# Antibody mutations against a HicB-like antitoxin

The target is a HicB-like antitoxin domain-containing protein from the Terrabacteria group.

Target sequence: MKYAVVYERTPNNYCAYAPDLPGCISTGKTWDDVREMIQEAITFHLEDMAENGEPVLLPRMSVGDAMAYHVESLSQAGEDIPDLETTFGTVEVEVATATSTAAPA

Starting antibody Fv, with heavy (HC) and light (LC) chains each numbered sequentially: VH: QVHLVQSGSELKKPGASVKVSCKASGYTKIGFFIKWVRQAPGQGLEWMGWINSDDGDFAYAQGFTGRFVFSLDTSVDTAFLEISSLKTEDTGIYYCATNGRKKKGGEYSFLSAIRVWGRGTLVTVSS VL: QSVLTQPPSASGTPGQSVNISCSGSSSLIELFSVYWYQQLPGTAPKLLIYRNTVRPSGVPDRFSGSKSDTSASLAISGLRSEDEADYYCATAYPRGVEFLFGGGTKLTVL

Backbone model:
């Protein structure tokens, strides 16, 4: 499954988040690091959801949807959240069938 | 199991400085992000910012960019909050907190939930 | 002013249900994850709900969270006297692991 990802350059590092997975974030010292870390973050987030009996959150946003999400979140956050250098992409993760079937409601 | 042990209460006069400590115990490594939260007497929780225990990266929330300094001593798994030029409105409880979950082979920034809280350090600033 | 708005107080009697609201702009509630914390008198906050609806291990199922486009709600069923506490909603910004806390709700159990 492919999740849209937003990457931002912060003053000291790089940050990434997946809009389809609220609270799923990672950091890294380089662009290559943060790209690797967000893949691990998404995998871990889905595993934590499965451990808590939550259904798998399938990716719903395209890259374009994630761009719109990000722009809207900046406009609503006001002047206290800077507009940082931003890149968008996708991250493919493997969704274990046993994980999704282990946690039906 | 991560536990956060904070230093004891402080009584200070305006213009002094204070340094609050937050030591990780029960697990040998301080949490991935040490987060600081202030609570003035009778008031709500106020986000102050964070410091990354692995590389010393940090961010301060708006209003905390001047007199407030986060630091680390990783040799003793301890984070610090220093407040300089104390004012009476700095009176409150200062909590350290972290995500508390350890990911196999990785960092814990992936879960933003604050799960583990220290008991808080009361700082009283009065003439 | 807090960007997450909670009623300053709520009350109920033992055995009843109560809802505590948390409202904000659509971008804060719709787009970001909502957390709930319980703070018993004289103690540190305790995580009650994360990811809008999830209870950590050890939190009774009489606590439940929900979210709509512009608001979130904490429901407490079967009220007990020990539920008398301050309750805070929060949202975790996806950027830089930041939190925004609501102003808090003082729950009184009569």
């Amino acid at each position: 499954m492919k999740y849209a990802v937003v990457y931002e350059r912060t003053p000291n590092n790089y940050c990434a988040y997946a809009p389809d997975l609220p609270g799923c974030i990672s950091t890294g010292k380089t662009w290559d690091d943060v790209r690797e870390m967000i893949q691990e973050a998404i995998t871990f987030h889905l595993e934590d959801m499965a451990e808590n009996g939550e259904p798998v959150l399938l990716p719903r946003m395209s890259v374009g949807d994630a761009m719109a999400y990000h722009v809207e979140s900046l406009s609503q956050a006001g002047e206290d959240i800077p507009d940082l250098e931003t890149t968008f992409g996708t991250v493919e993760v493997e969704v274990a069938t046993a994980t999704s079937t282990a946690a039906p409601a | 199991q991560v536990h956060l042990v904070q230093s004891g209460s402080e009584l200070k006069k305006p213009g002094a400085s204070v340094k609050v400590s937050c030591k990780a115990s029960g697990y040998t490594k301080i949490g991935f992000f040490i987060k600081w939260v202030r609570q003035a007497p009778g008031q709500g929780l106020e986000w102050m910012g964070w410091i990354n225990s692995d590389d010393g990266d940090f961010a301060y929330a708006q209003g905390f960019t001047g007199r407030f300094v986060f630091s680390l001593d990783t040799s003793v798994d301890t984070a610090f909050l220093e407040i300089s030029s104390l004012k009476t409105e700095d009176t409150g409880i200062y909590y350290c907190a972290t995500n508390g979950r350890k990911k196999k082979g990785g960092e814990y920034s992936f879960l933003s939930a604050i799960r583990v809280w220290g008991r808080g350090t009361l700082v009283t600033v009065s003439s | 002013q807090s960007v997450l708005t909670q009623p300053p107080s709520a009350s109920g009697t033992p055995g009843q249900s109560v809802n505590i609201s948390c409202s904000g702009s659509s971008s804060l509630i719709e787009l970001f994850s909502v957390y709930w914390y319980q703070q018993l008198p004289g103690t540190a906050p305790k995580l009650l709900i994360y990811r809008n609806t999830v209870r950590p291990s050890g939190v009774p199922d009489r606590f439940s969270g929900s979210k709509s486009d512009t608001s979130a709600s904490l429901a407490i069923s079967g009220l007990r006297s020990e539920d008398e506490a301050d309750y805070y909603c929060a949202t975790a910004y996806p950027r830089g692991v930041e939190f925004l806390f609501g102003g808090g709700t003082k729950l009184t159990v009569l």

All structures and outcomes here are computed predictions, and real binding may differ.

## Design 1: HC p.Gly105Asp/p.Ser109Phe

Should I prioritize HC p.Gly105Asp/p.Ser109Phe when choosing which binders to make?

Result: Yes, predicted binding rises over the starting antibody, and this becomes the running best. Neither original CDR-H3 residue touches the target steadily, nor does the new HC Asp105. HC Phe109, however, lies against target Glu40, Ala41 and Phe44. The antibody shifts, and HC Asp57 gains hydrogen bonds to target Thr10 and the Asn12 backbone. Burying an aromatic ring plausibly helps, but neither mutation is tested alone.

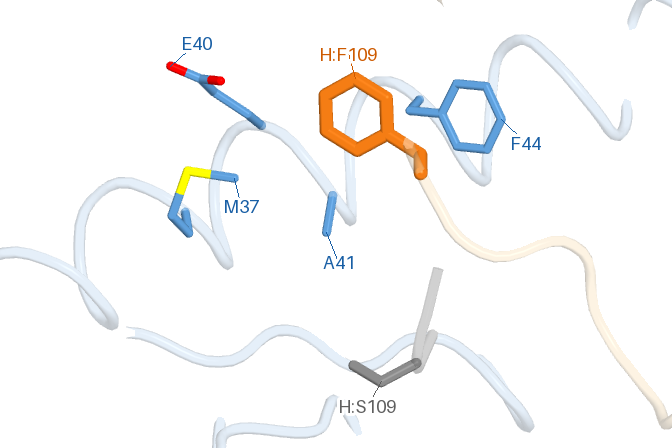
HC p.Ser109Phe, with the old binder overlaid on the new pose, showing the old side chain in gray, the new in orange, and target Met37, Glu40, Ala41 and Phe44 in blue. Each close-up shows one of several predicted models, with close polar atoms joined by dashes; only those that persist from model to model count as bonds in the text.

## Design 2: LC p.Tyr93Arg

Suppose someone swapped in LC p.Tyr93Arg. Would that be an upgrade for binding?

Result: No, it is a predicted downgrade, and the running best stands. In CDR-L3, the tyrosine rests against target Ala77 and Ile81. Arginine trades those contacts for a salt bridge to target Glu79. The pose also moves, separating HC Phe33 from target Ile25. In this setting, the new charge pair may not repay the lost nonpolar contact.

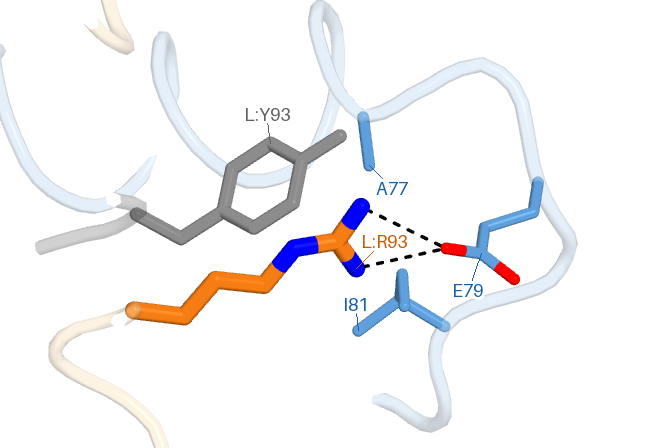
LC p.Tyr93Arg with target Ala77, Glu79 and Ile81.

## Design 3: LC p.Leu31Arg

Would LC p.Leu31Arg disrupt binding to the target?

Result: No, modelled binding looks undisturbed, and the running best stays. This CDR-L1 leucine touches target Tyr69 and Glu72 on a helix. Arginine's long stem preserves those contacts, and the residue adds hydrogen bonds to target Tyr69 and Ser73. The antibody repositions, though, and HC Asp55 loses its hold on target Asn13, so gains and losses may cancel.

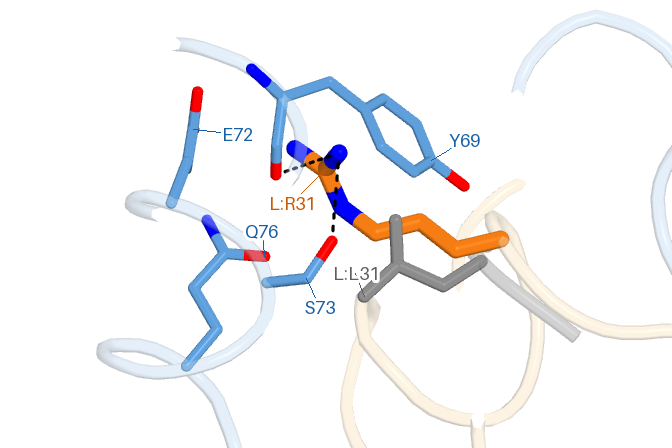
LC p.Leu31Arg, with the old binder overlaid on the new pose, beside target Tyr69, Glu72, Ser73 and Gln76.

## Design 4: HC p.Asp57Asn/p.Lys102Ser

Is HC p.Asp57Asn/p.Lys102Ser worth prioritizing?

Result: No, predicted binding falls, and both mutations are dropped. HC Asp57, in CDR-H2, hydrogen-bonds to the target loop at Thr10, Asn12 and Asn13, whereas asparagine merely touches Asn13. HC Lys102, in CDR-H3, contacts target Phe44 and forms salt bridges with Asp48 and Glu51. Serine, short and uncharged, keeps none of this. As the pose shifts, HC Lys104 also loses its salt bridge to target Glu47. Either mutation could account for the decline.

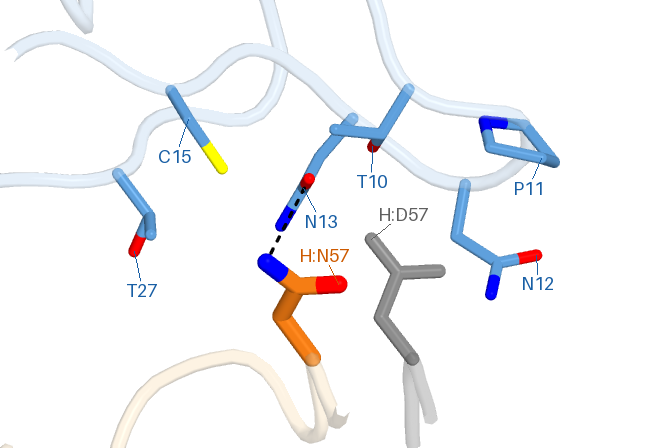
HC p.Asp57Asn with target Thr10, Pro11, Asn12, Asn13, Cys15 and Thr27.

## Design 5: LC p.Glu30Arg

If someone swapped in LC p.Glu30Arg, would binding get an upgrade?

Result: No, the prediction is more of a wash, so the running best is retained. The CDR-L1 glutamate has no stable target contact, while arginine forms a salt bridge with target Glu72. The charges match well, but such a pair may earn little if water can satisfy both partners nearly as well.

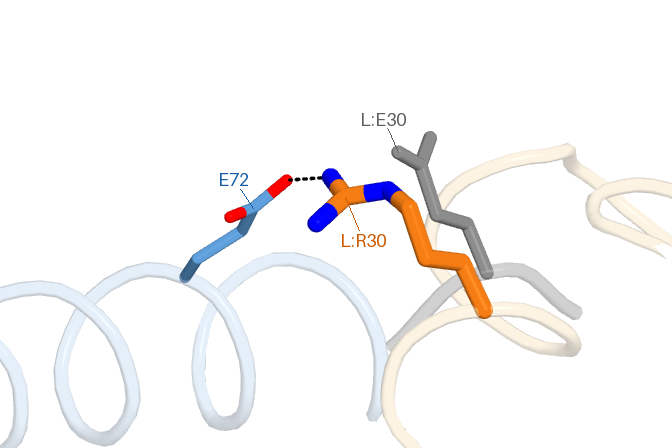
LC p.Glu30Arg with target Glu72.

## Design 6: LC p.Gly96Asn

Would LC p.Gly96Asn disrupt binding?

Result: No, it enhances predicted binding and joins the running best. The CDR-L3 glycine only grazes target Gly23 and Ile25, while asparagine reaches Cys15 on a target strand. The antibody resettles: HC Trp50 meets target Thr27, HC Asp55 moves from target Asn13 to Lys29, and HC Phe33 leaves target Ile25. The benefit may come from filling space that glycine leaves empty, from the new pose, or from both.

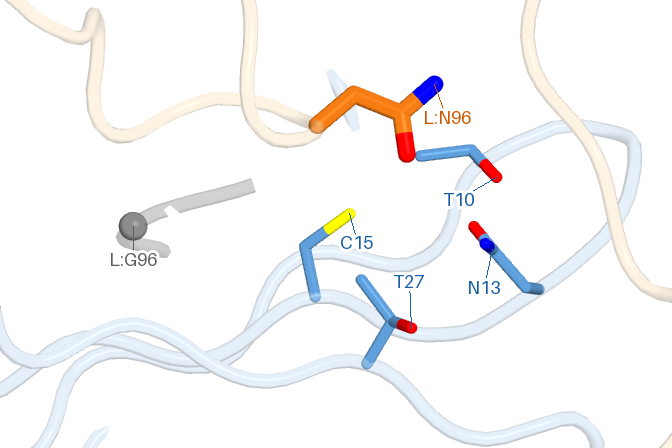
LC p.Gly96Asn, with the old binder overlaid on the new pose, beside target Thr10, Asn13, Cys15 and Thr27.

## Design 7: LC p.Tyr93Arg

With LC Asn96 in place, should I prioritize LC p.Tyr93Arg?

Result: Yes, predicted binding rises sharply, making this the running best. Here the tyrosine touches target Ala77 and hydrogen-bonds to its backbone, but no longer contacts Ile81. Arginine forms the salt bridge to target Glu79 plus a hydrogen bond to Gln76, and neighboring LC Pro94 gains contact with target Ile25.

The same mutation hurt in design 2. A likely explanation is that, with LC Asn96 present, arginine has less packing to replace and fits without moving the antibody.

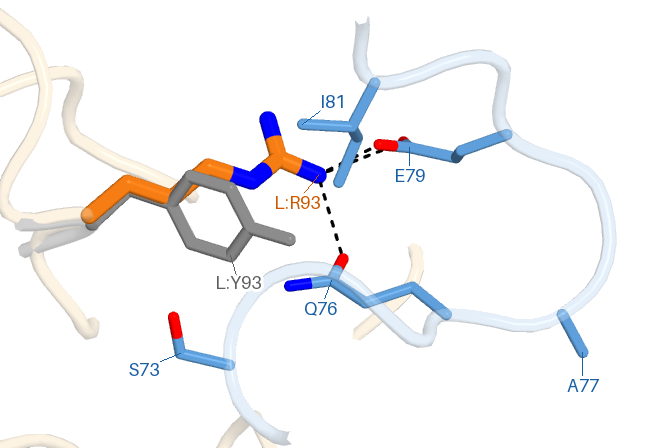
LC p.Tyr93Arg with target Ser73, Gln76, Ala77, Glu79 and Ile81.

## Design 8: LC p.Pro94Glu

Suppose LC p.Pro94Glu were swapped in. Would that be an upgrade?

Result: No, it is a large predicted downgrade and is discarded. This CDR-L3 proline sits against target Tyr17 and Ile25. With glutamate, the complex cannot be placed reliably, so its contacts are unknown. A charge probably suits this hydrophobic patch poorly, and removing proline's ring may also loosen the loop.

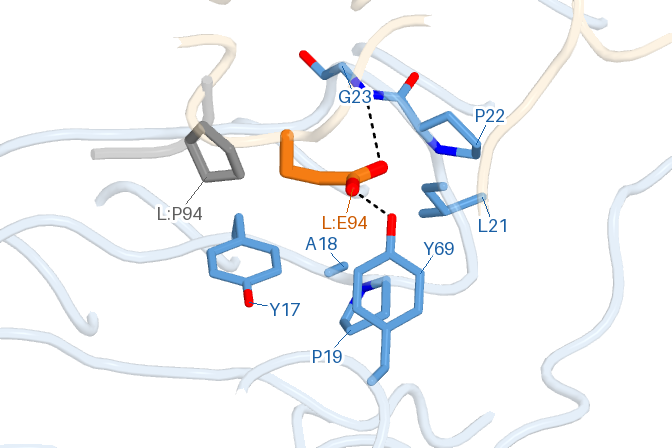
LC p.Pro94Glu with target Tyr17, Ala18, Pro19, Leu21, Pro22, Gly23 and Tyr69.

## Design 9: LC p.Ser33Asp

Would LC p.Ser33Asp disrupt binding to the target?

Result: Yes, modelled binding weakens, so the serine stays. Both residues touch target Pro22 from CDR-L1, and HC Arg101 even gains salt bridges to target Asp48 and Glu51. The contacts therefore do not explain the decline. One possibility is the cost of stripping water from a carboxylate beside a nonpolar proline.

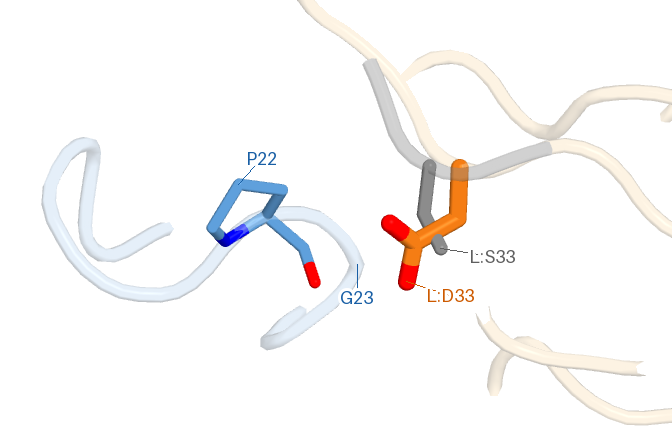
LC p.Ser33Asp with target Pro22 and Gly23.

## Design 10: HC p.Asp57Asn/LC p.Asn96Arg

Should HC p.Asp57Asn/LC p.Asn96Arg be a priority to make?

Result: No, predicted binding falls steeply, and neither mutation is kept. At HC position 57, asparagine still touches target Asn13 but gives up aspartate's hydrogen bond to it and its contact with target Lys29. LC Asn96 also hydrogen-bonds to target Asn13 and touches Cys15, whereas arginine only brushes Ile25 and Ile81. LC Pro94 loses target Ile25 as well.

Arginine may be too long for this spot, and target Asn13 loses both hydrogen bonds. HC p.Asp57Asn has now appeared in two weaker predictions, but never alone, so its share is uncertain.

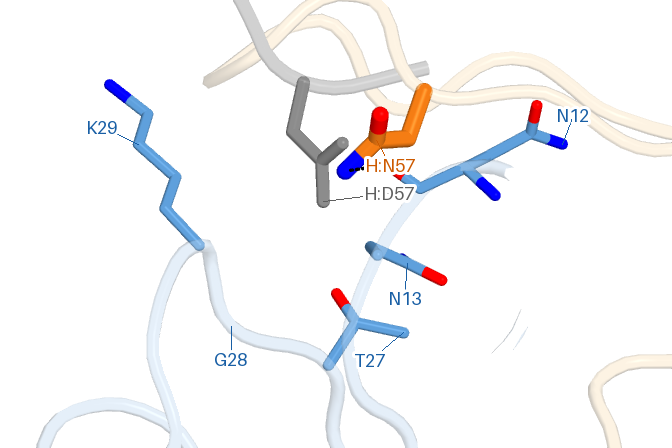
HC p.Asp57Asn with target Asn12, Asn13, Thr27, Gly28 and Lys29.

## Design 11: HC p.Asp55Asn/LC p.Leu31Arg

Would swapping in HC p.Asp55Asn/LC p.Leu31Arg upgrade binding?

Result: No, it is expected to be a wash, and the running best holds. In CDR-H2, HC Asn55 keeps aspartate's contact with target Lys29 but loses a backbone hydrogen bond. LC Leu31 already lies along target Tyr69, Glu72 and Ser73. Arginine stays against the first two, adding a salt bridge to Glu72 and a hydrogen bond to Ser73. The mutations could each be neutral or could offset one another.

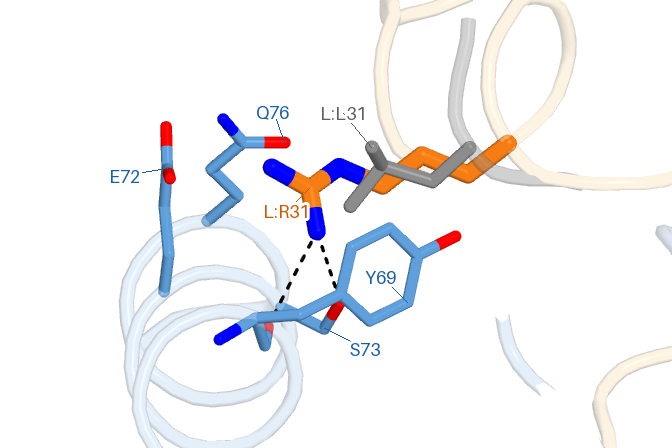
LC p.Leu31Arg with target Tyr69, Glu72, Ser73 and Gln76.

## Design 12: HC p.Phe110Tyr/LC p.Leu31Arg

Would HC p.Phe110Tyr/LC p.Leu31Arg disrupt binding?

Result: No, binding looks undisturbed in the prediction, and the running best is unchanged. In CDR-H3, HC Tyr110 preserves phenylalanine's contact with target Phe44 and also reaches His45. LC Arg31 again adds polar bonds to target Glu72 and Ser73. The extra hydroxyl seems tolerated, but the added contacts bring no clear benefit.

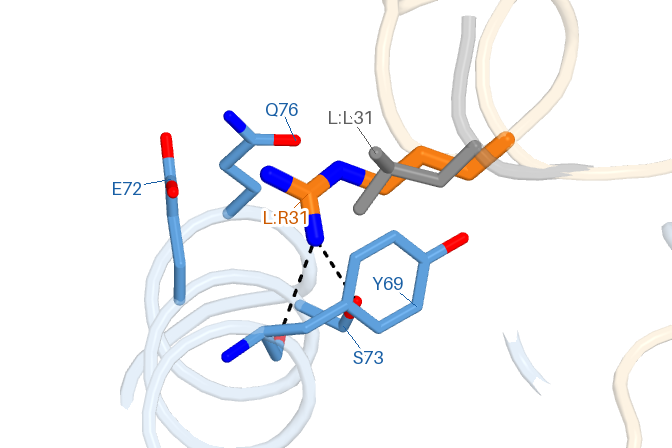
LC p.Leu31Arg beside target Tyr69, Glu72, Ser73 and Gln76.

## Design 13: LC p.Leu31Arg

Should I prioritize LC p.Leu31Arg alone on the running best?

Result: There is no particular reason to, as predicted binding is about the same, and leucine stays. Arginine covers target Tyr69, Glu72 and Ser73 as leucine does, with the added salt bridge to Glu72 and hydrogen bond to Ser73. Perhaps the packing that both provide matters most. This also suggests that the HC mutations in designs 11 and 12 are roughly neutral.

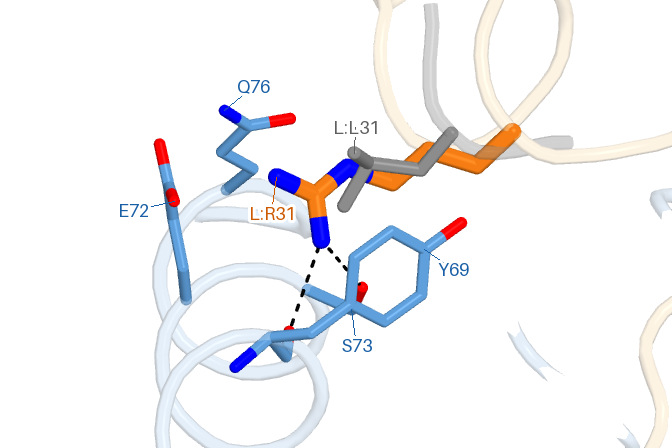
LC p.Leu31Arg shown with target Tyr69, Glu72, Ser73 and Gln76.

## Design 14: HC p.Phe110Ile

Suppose someone swapped in HC p.Phe110Ile. Would that be an upgrade?

Result: No, the model suggests a wash, and the mutation is not carried forward. Phenylalanine meets target Phe44, while isoleucine instead touches target Ser26 and Thr27. LC Tyr50 gains a hydrogen bond to target Asn52. One packing contact apparently substitutes for another, so an aromatic ring seems dispensable here.

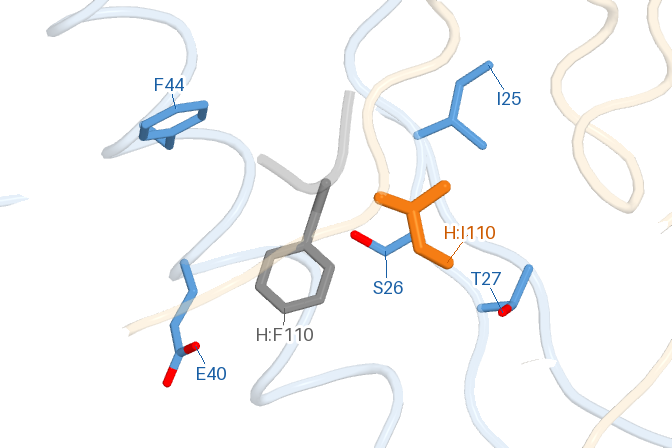
HC p.Phe110Ile with target Ile25, Ser26, Thr27, Glu40 and Phe44.

## The overall best

Design 7 is the best, carrying HC p.Gly105Asp/p.Ser109Phe and LC p.Tyr93Arg/p.Gly96Asn. Its interface is confidently modelled, and its predicted binding is far better than the start's.

Final sequence: VH: QVHLVQSGSELKKPGASVKVSCKASGYTKIGFFIKWVRQAPGQGLEWMGWINSDDGDFAYAQGFTGRFVFSLDTSVDTAFLEISSLKTEDTGIYYCATNGRKKKDGEYFFLSAIRVWGRGTLVTVSS VL: QSVLTQPPSASGTPGQSVNISCSGSSSLIELFSVYWYQQLPGTAPKLLIYRNTVRPSGVPDRFSGSKSDTSASLAISGLRSEDEADYYCATARPRNVEFLFGGGTKLTVL

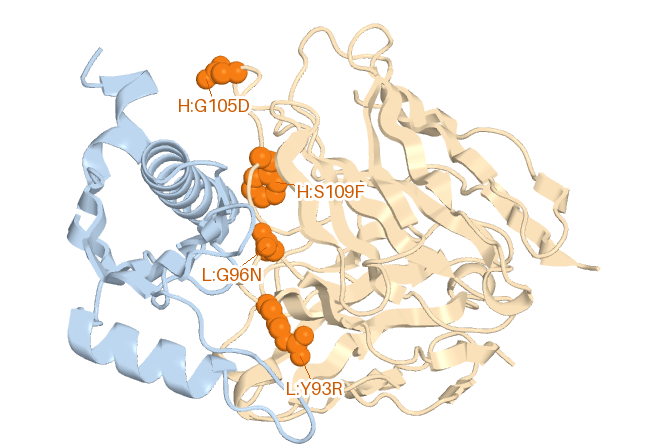
The whole final complex, with the target pale blue, the binder pale orange, and side chains that differ from the start as orange spheres.

## What does this target want from a binder?

The predictions favor a closely fitted CDR-L3. That means proline at LC 94 against target Tyr17 and Ile25, a compact polar asparagine at LC 96 by target Asn13 and Cys15, and, once that asparagine is present, arginine at LC 93 for target Gln76 and Glu79.

Positive side chains meet other acidic sites in the final model: LC Arg95 pairs with target Glu8, LC Arg51 with target Asp48 and Glu54, and HC Lys102 with target Glu51. HC Asp57 holds target Asn13 and appears worth keeping. HC Asp105 and Phe109 help as a pair, although neither has a steady contact in the final model.

There is latitude at LC 31, which takes leucine or arginine, and at HC 110, which takes phenylalanine, tyrosine or isoleucine. Extra salt bridges to target Glu72 bring no predicted gain.

The predictions disfavor acidic side chains at LC 94 and LC 33, and pairing HC Asn57 with either HC Ser102 or LC Arg96. Above all, they favor judging each mutation in its current setting, since the same arginine can lower or raise predicted binding depending on a nearby residue.